# Side-chain replacements in a nanobody against thioredoxin-like protein slr0233

The target was slr0233, a small thioredoxin-like protein.

Target sequence: MAVKKQFANFAEMLAGSPKPVLVDFYATWCGPCQMMAPILEQVGSHLRQQIQVVKIDTDKYPAIATQYQIQSLPTLVLFKQGQPVHRMEGVQQAAQLIQQLQVFV

Starting nanobody (VHH) sequence: EVQLVESGGGVVQPGGSLRLSCAASGFTISTAERYWYRQAAGIERELIASIKTRGSTDYADSVKGRFTISRDNSENTMYLQMNSLRAEDTGLYYCVKVDVSRGEEYAVRMVWGQGTLVTVSS

Modelled complex:
């Protein structure tokens, strides 16, 4: 199984991105995560030129979830140049999320 | 401190049975939702069974009718009875405590055990 390769590919994607990457760590059974999906669509559209949004299913990629110590869902982590710079746990309102993210873009 | 310790894994032939245990400490097992997950030789882990605080249960289609989740509140322990085991049931089995936070943030918080290995060998 290519768990190490999948993590290496994720880290490479983060380091190579010219824009900050907002990663949504979620699970399909997670009710609060389902509430976050339309909010992230709105935020991603609003900040389309400034960030890239990526979703990681923690059941499909448990090694990535472990690496970043994901213990609650949803968890959003903003990465710049491969480094985590901001972490937000639980459902976030769109306006608040945009305001917090604009500090970093 | 909240801890979950799985036990009861082992090697079994196809068609056989195993009973897994998840001993809980640092919380009362009847006060939280609990889940069994498994992870086969692969990158995916699969939610296979859950028991709610009020006792209702739910199962993945892959195990429905063969696996039964239960709890013993007097021993603060959750169980997974696995019958009619198949080769595809081979994997590492975890119990997970799941809490829904409604206070400051709406979220699901998870605490994981270390897992117990089940091997179904033909």
């Amino acid at each position: 199984m290519a768990v190490k390769k999948q993590f290496a590919n994720f880290a490479e994607m983060l380091a190579g991105s010219p824009k900050p990457v907002l990663v949504d760590f979620y699970a399909t059974w997670c009710g609060p995560c389902q509430m976050m999906a339309p909010i992230l669509e709105q935020v991603g559209s609003h900040l389309r030129q400034q960030i890239q949004v990526v979703k990681i299913d923690t059941d499909k990629y448990p090694a990535i979830a472990t690496q970043y110590q994901i213990q609650s869902l949803p968890t959003l982590v903003l990465f710049k140049q491969g480094q985590p710079v901001h972490r937000m746990e639980g459902v976030q309102q769109a306006a608040q999320l945009i305001q917090q993210l604009q500090v970093f873009v | 401190e909240v801890q979950l310790v799985e036990s009861g894994g082992g090697v079994v032939q196809p068609g056989g049975s195993l009973r897994l245990s998840c001993a809980a400490s640092g919380f009362t097992i009847s006060t939280a939702e609990r889940y069994w997950y498994r992870q086969a030789a692969g990158i995916e882990r699969e939610l296979i069974a859950s028991i709610k605080t009020r006792g209702s249960t739910d199962y993945a289609d892959s195990v429905k009718g063969r696996f039964t989740i239960s709890r013993d509140n007097s021993e603060n322990t959750m169980y997974l009875q696995m019958n009619s085991l198949r080769a595809e049931d081979t994997g590492l089995y975890y119990c997970v405590k799941v809490d829904v936070s409604r206070g400051e943030e709406y979220a699901v918080r998870m605490v994981w055990g270390q897992g117990t290995l089940v091997t179904v060998s033909s």

The site consisted mainly of loops and the helices beside them. Target residues W29, P32, M35, L73 and V91 offered a largely nonpolar surface, bordered by acidic D59 and E89. The starting binder's CDR3 loop formed backbone hydrogen bonds with target Q71, L73 and V91, while its CDR1 and framework met the region around target W29 and D59. Numbering is sequential along each chain and follows no antibody scheme.

Each variant in this series was ranked against the running best. All structures and outcomes came from computation, and none was measured in an experiment.

## Trial 1: Y106W

Binder Y106, in CDR3, was replaced by tryptophan. The tyrosine had rested against target P32, M35 and V91, sharing a backbone hydrogen bond with V91. The replacement was strongly disfavored by the calculation, and the starting design stayed. The variant could not be placed reliably on the target, perhaps because the larger ring system did not fit.

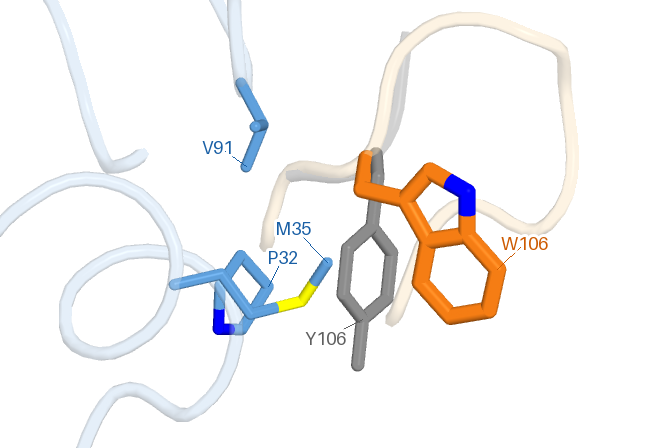
Y106W beside target P32, M35 and V91, with the old side chain gray, the new one orange and target residues blue. In every panel, a dashed line is a polar contact in that particular model; the description keeps to bonds found in a majority of the models.

## Trial 2: E105P

Proline replaced binder E105, a CDR3 residue whose negative charge lay near that of target E89. The variant outperformed the starting design in silico by a wide margin and became the running best. P105 settled against target G90, and binder V108 gained contact with target L73. Relief of charge repulsion was a likely cause, and proline may also have steadied the loop.

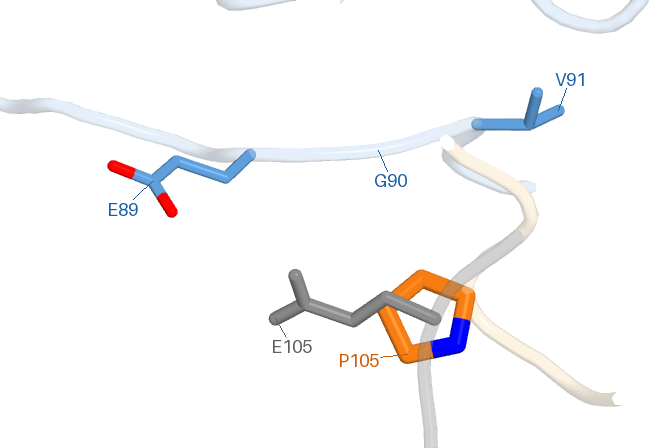
E105P beside target E89, G90 and V91.

## Trial 3: Y106G

Glycine replaced binder Y106, removing the side chain that covered target P32, M35 and V91. The variant was far inferior by the score and was dropped. No dependable model of the complex emerged. Lost nonpolar contact and a more flexible backbone could both have contributed.

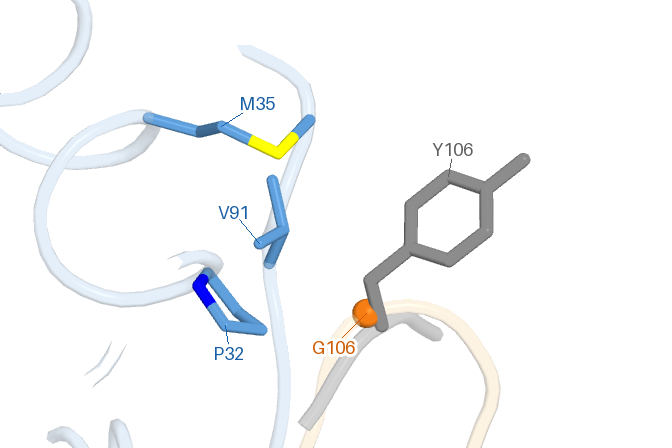
Y106G with target P32, M35 and V91.

## Trial 4: Y35W

In CDR1, binder Y35, which leaned on target W29, was replaced by tryptophan. The replacement was favored by the calculation and carried forward. W35 kept the contact with W29, and binder P105 now reached target E89, although binder V98 and V108 lost touch with target W29 and L73, respectively. The broader ring probably covered the target's tryptophan more fully.

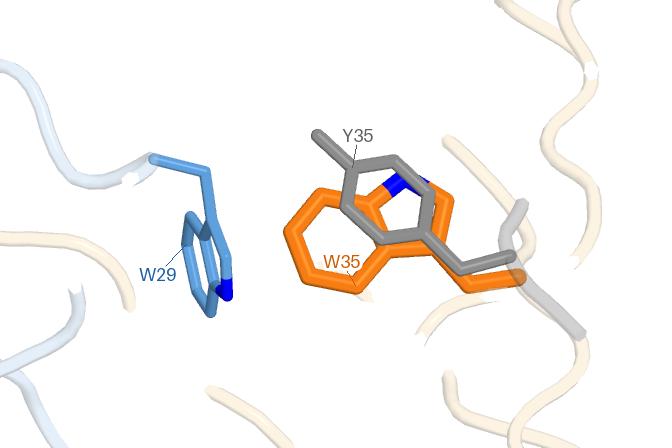
Y35W next to target W29.

## Trial 5: A107W

Tryptophan replaced binder A107, a CDR3 residue that only grazed target P32, L73 and G90. The variant was about level with the running best by the score and was not kept. W107 brushed the same residues and target S72. Binder I43 and R109 gained contact with target A2 and S72, respectively, while binder P105 lost target E89. The position apparently had room for a large ring but little surface to bury it against.

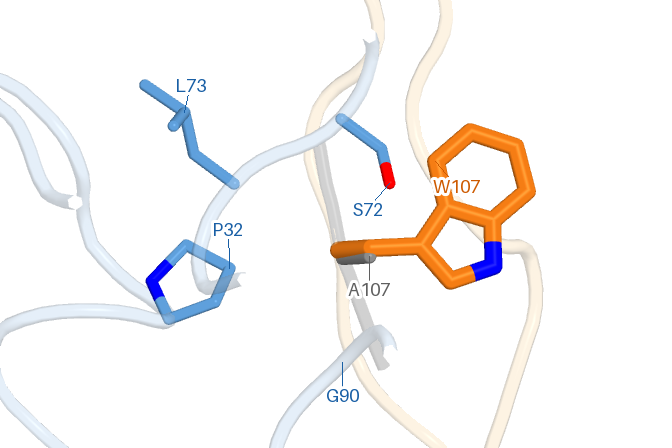
A107W with target P32, S72, L73 and G90.

## Trial 6: M110R

Binder M110, in CDR3, was replaced by arginine. The methionine had lain against target W29 and L73, with a backbone hydrogen bond to target Q71. The variant underperformed heavily in silico and was set aside.

R110 still touched W29 and formed a hydrogen bond to target T58 and a salt bridge with target D59. However, the L73 contact and the Q71 bond disappeared, and binder R45 lost its own salt bridge with D59. The new ion pair thus seemed merely to displace an existing one, at the cost of nonpolar contact and backbone pairing.

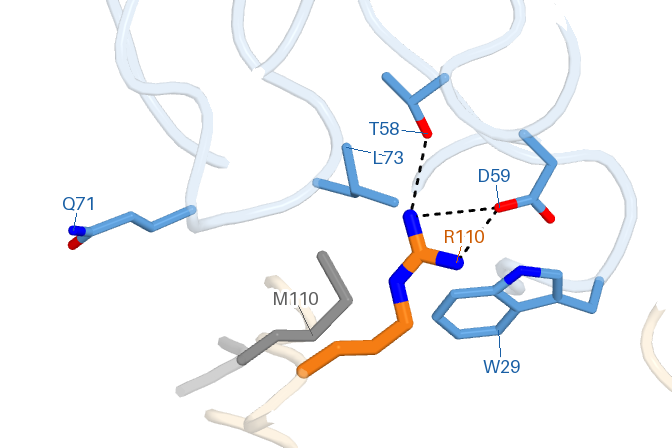
M110R among target W29, T58, D59, Q71 and L73.

## Trial 7: R34M

Methionine replaced binder R34, a CDR1 residue with no consistent contact with the target. The variant was superior by the score and became the running best. M34 made no lasting contact either, though binder R109 now rested on target S72. The contacts did not clearly explain the gain, which may have been an indirect effect on the neighboring W35 or on CDR3.

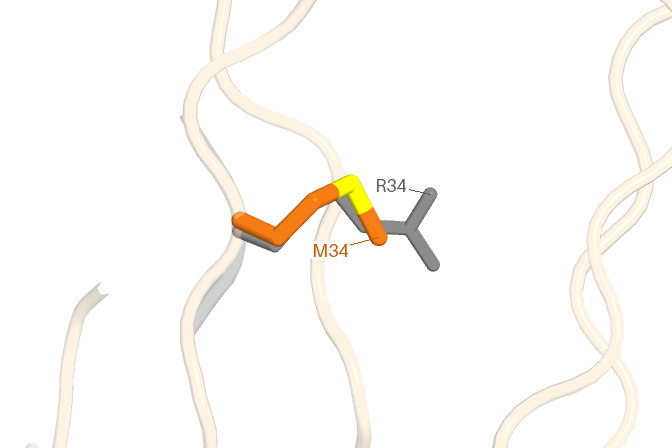
R34M, with no target residue near enough to be drawn.

## Trial 8: V108N

Binder V108, in CDR3, was replaced by asparagine. The valine had nestled against target W29 and P32, its backbone hydrogen-bonded to that of target L73. The replacement was expected to reduce affinity sharply and was not adopted. The calculation found no convincing placement for the variant. Asparagine is close to valine in size, so the likely difficulty was a polar amide in nonpolar surroundings.

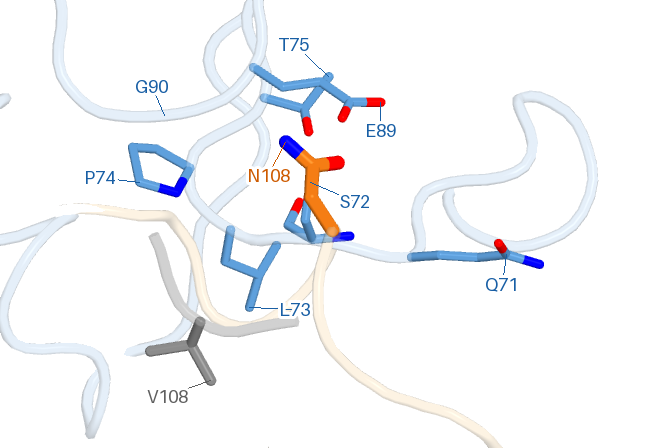
V108N laid onto the earlier design's pose, near target residues including S72, L73, P74 and G90.

## Trial 9: R109Y

Tyrosine replaced binder R109, the CDR3 residue lying against target S72. The variant performed about as well in silico as the running best, which was retained. Y109 also met S72, suggesting that this contact did not need a positive charge.

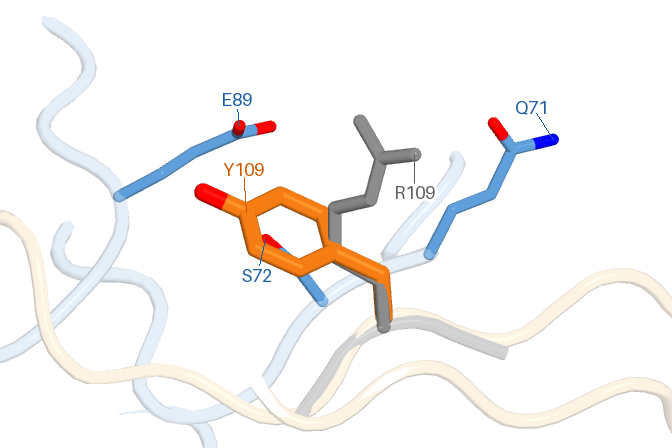
R109Y with target Q71, S72 and E89.

## Trial 10: R109K

Binder R109, in contact with target S72, was next replaced by lysine, which is shorter but equally charged. The calculation showed no clear preference, and arginine stayed. K109 only skimmed target Q71 and S72, so close side-chain contact here probably contributed little.

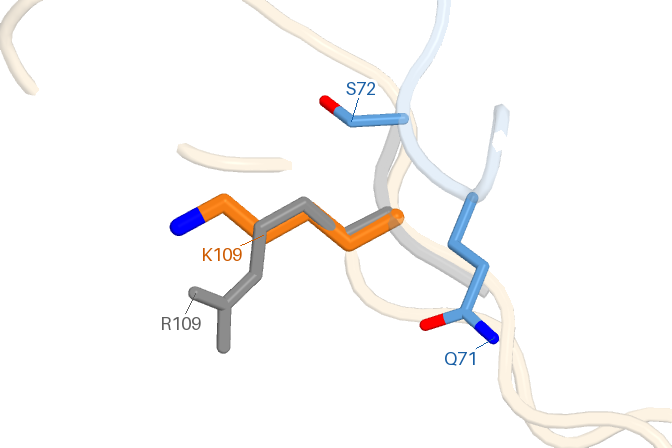
R109K beside target Q71 and S72.

## Trial 11: Y106V

Valine replaced binder Y106, whose ring spanned target P32, M35 and V91. Predicted affinity was essentially unchanged, and the running best stood. V106 kept the contacts with P32 and V91 and the backbone bond to V91, but did not reach M35. Binder P105 also lost its contact with target E89. A compact nonpolar side chain apparently supplied what glycine could not, without the need for a ring.

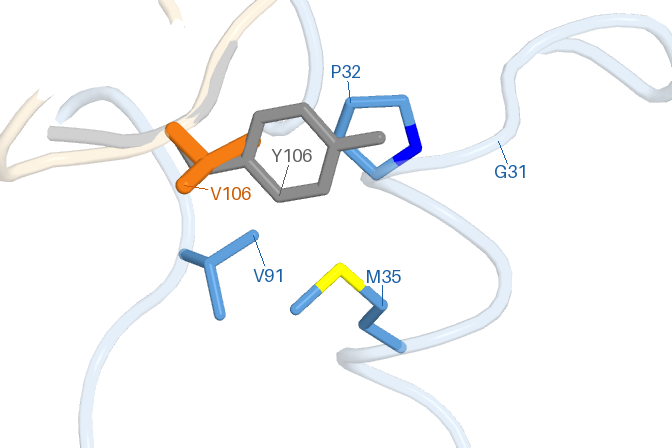
Y106V with target G31, P32, M35 and V91.

## Trial 12: V108W

Tryptophan replaced binder V108, which touched target W29 and P32 and paired with the backbone of target L73. The variant was far inferior by the score and was discarded. Its position on the target could not be assigned with confidence. The bulky ring probably overfilled the space and hindered the close approach of the two backbones.

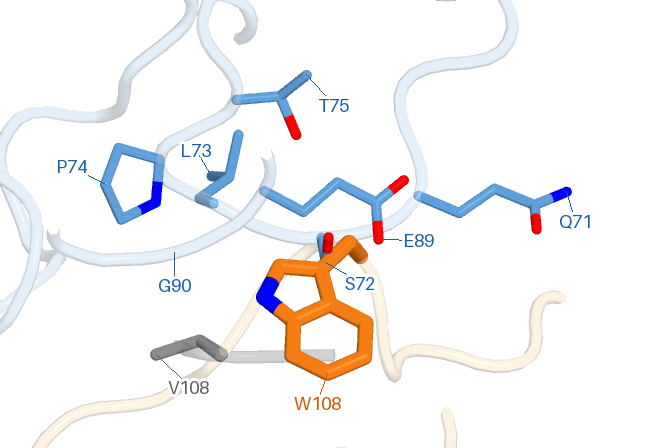
V108W superimposed on the earlier design's pose, near target residues including S72, L73, P74 and G90.

## Trial 13: W35M

Binder W35, the CDR1 partner of target W29, was replaced by methionine. The replacement was disfavored by the calculation, and tryptophan remained.

M35 still touched W29, as binder V98 now did again, but the framework contacts shifted. Binder E44 moved from target K60 to target V3 and P62, and binder R45 lost its backbone bond and close packing with target D59. A flexible side chain may have seated this face of the nanobody less well than a broad, rigid ring.

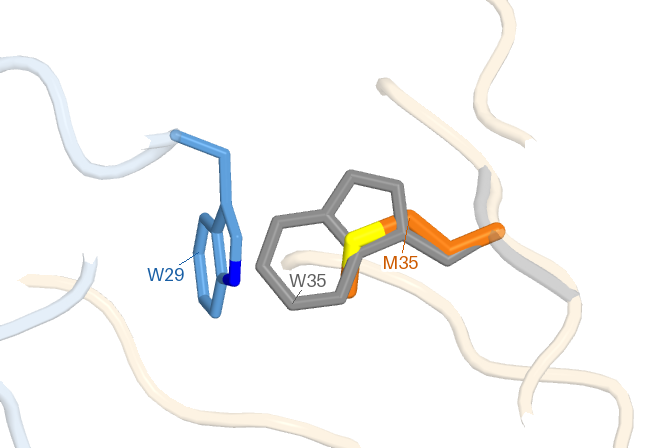
W35M beside target W29, with the old binder laid onto the new pose.

## Trial 14: A107Q

Glutamine replaced binder A107, which made only glancing contact with target P32, L73 and G90. The variant was roughly equal by the score and was not carried forward. Q107 formed a hydrogen bond to target S72. Such a bond often replaces one to water, which may explain the lack of a net gain.

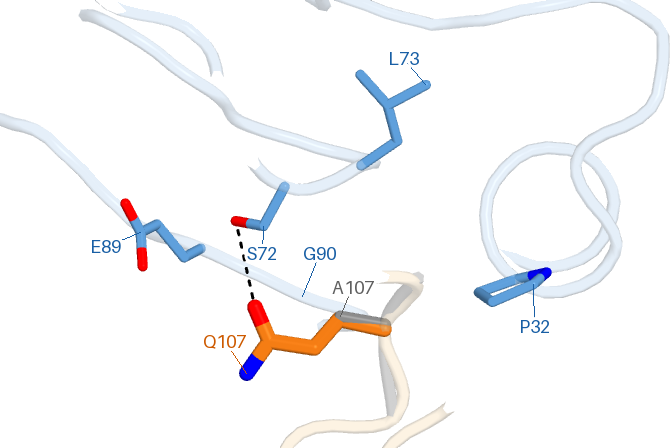
A107Q with target P32, S72, L73, E89 and G90.

## Trial 15: Y106I

Isoleucine replaced binder Y106 at its contact with target P32, M35 and V91. The variant roughly matched the running best in silico, and tyrosine was kept. Like valine, I106 preserved the P32 and V91 contacts and the backbone bond while giving up M35. This supported the inference that reaching M35 was optional.

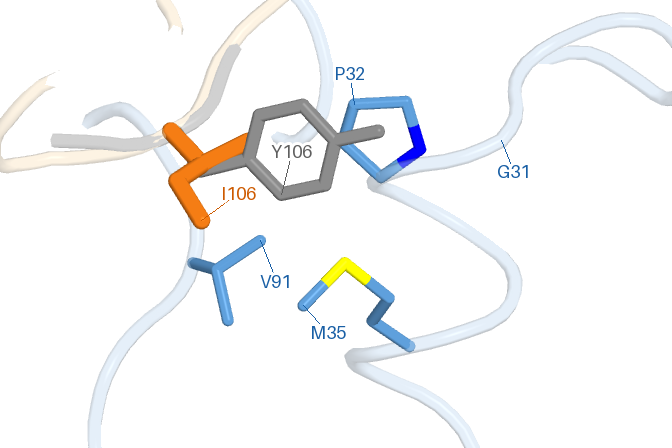
Y106I beside target G31, P32, M35 and V91.

## Trial 16: M110G

Glycine replaced binder M110, which bridged target W29 and L73 and bonded to the backbone of target Q71. The replacement was strongly disfavored by the calculation and was not retained. No reliable binding geometry was obtained. As with arginine, the loss of methionine's nonpolar fit was a plausible cause, here perhaps compounded by a looser loop.

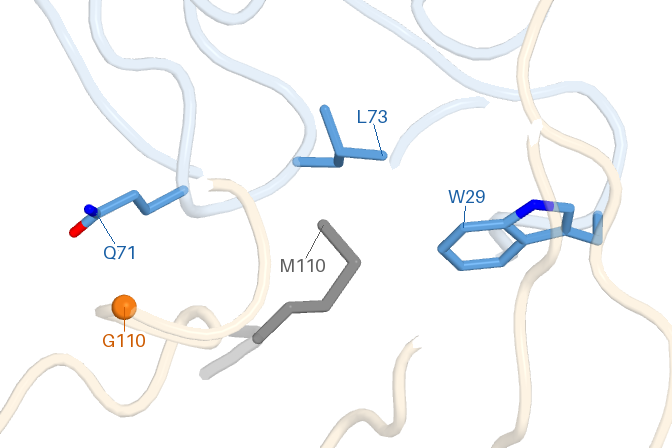
M110G laid onto the earlier design's pose, with target W29, Q71 and L73.

## Trial 17: V108A

Alanine replaced binder V108, shortening the side chain that met target W29 and P32. The variant underperformed greatly in silico, leaving the running best unchanged. The modelled complex was too uncertain to interpret. Alanine probably left the space underfilled, which, together with the asparagine and tryptophan results, suggested that both size and nonpolar character mattered.

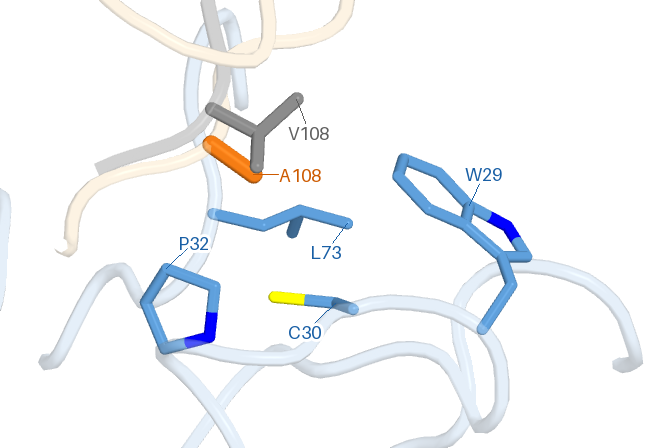
V108A with target W29, C30, P32 and L73.

## The overall best design

The best design of the series carried R34M, Y35W and E105P. It was far superior to the start by the score, and its interface was predicted with confidence.

Final sequence: EVQLVESGGGVVQPGGSLRLSCAASGFTISTAEMWWYRQAAGIERELIASIKTRGSTDYADSVKGRFTISRDNSENTMYLQMNSLRAEDTGLYYCVKVDVSRGEPYAVRMVWGQGTLVTVSS

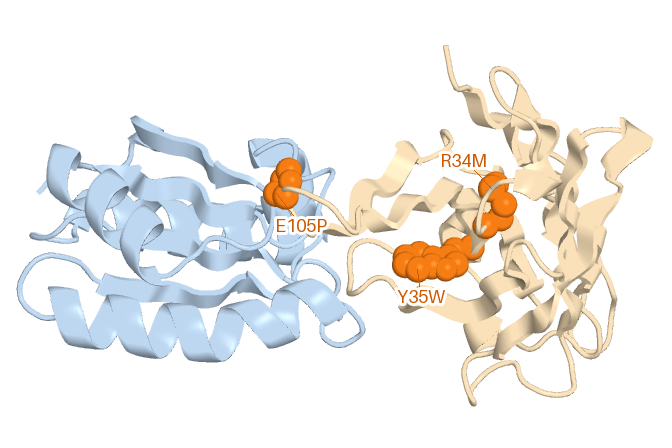
The whole final complex, with the target pale blue, the binder pale orange and the side chains that differ from the start as orange spheres.

## What this target wants from a binder

The predictions favored a CDR3 that paired its backbone with target V91, L73 and Q71 through binder positions 106, 108 and 110, while covering the nearby nonpolar surface. Position 108 preferred valine to the smaller, larger and polar alternatives tried. Position 110 preferred methionine, against target W29 and L73, to arginine or glycine. Position 106 accepted tyrosine, valine or isoleucine, whereas glycine fared poorly, as did tryptophan in the starting design.

Around this core, the predictions favored tryptophan at binder position 35 against target W29, proline over glutamate at 105 near target E89, and, for unclear reasons, methionine over arginine at 34. Binder positions 107 and 109 tolerated the replacements tried without benefit. Framework residues Y37, E44, R45 and L47 met the target around W29 and D59, but were not varied.

The calculations argued against placing like charge beside target E89, removing or overfilling the core side chains, and exchanging a nonpolar fit for polar contacts. A new hydrogen bond or salt bridge was not in itself enough to raise predicted affinity.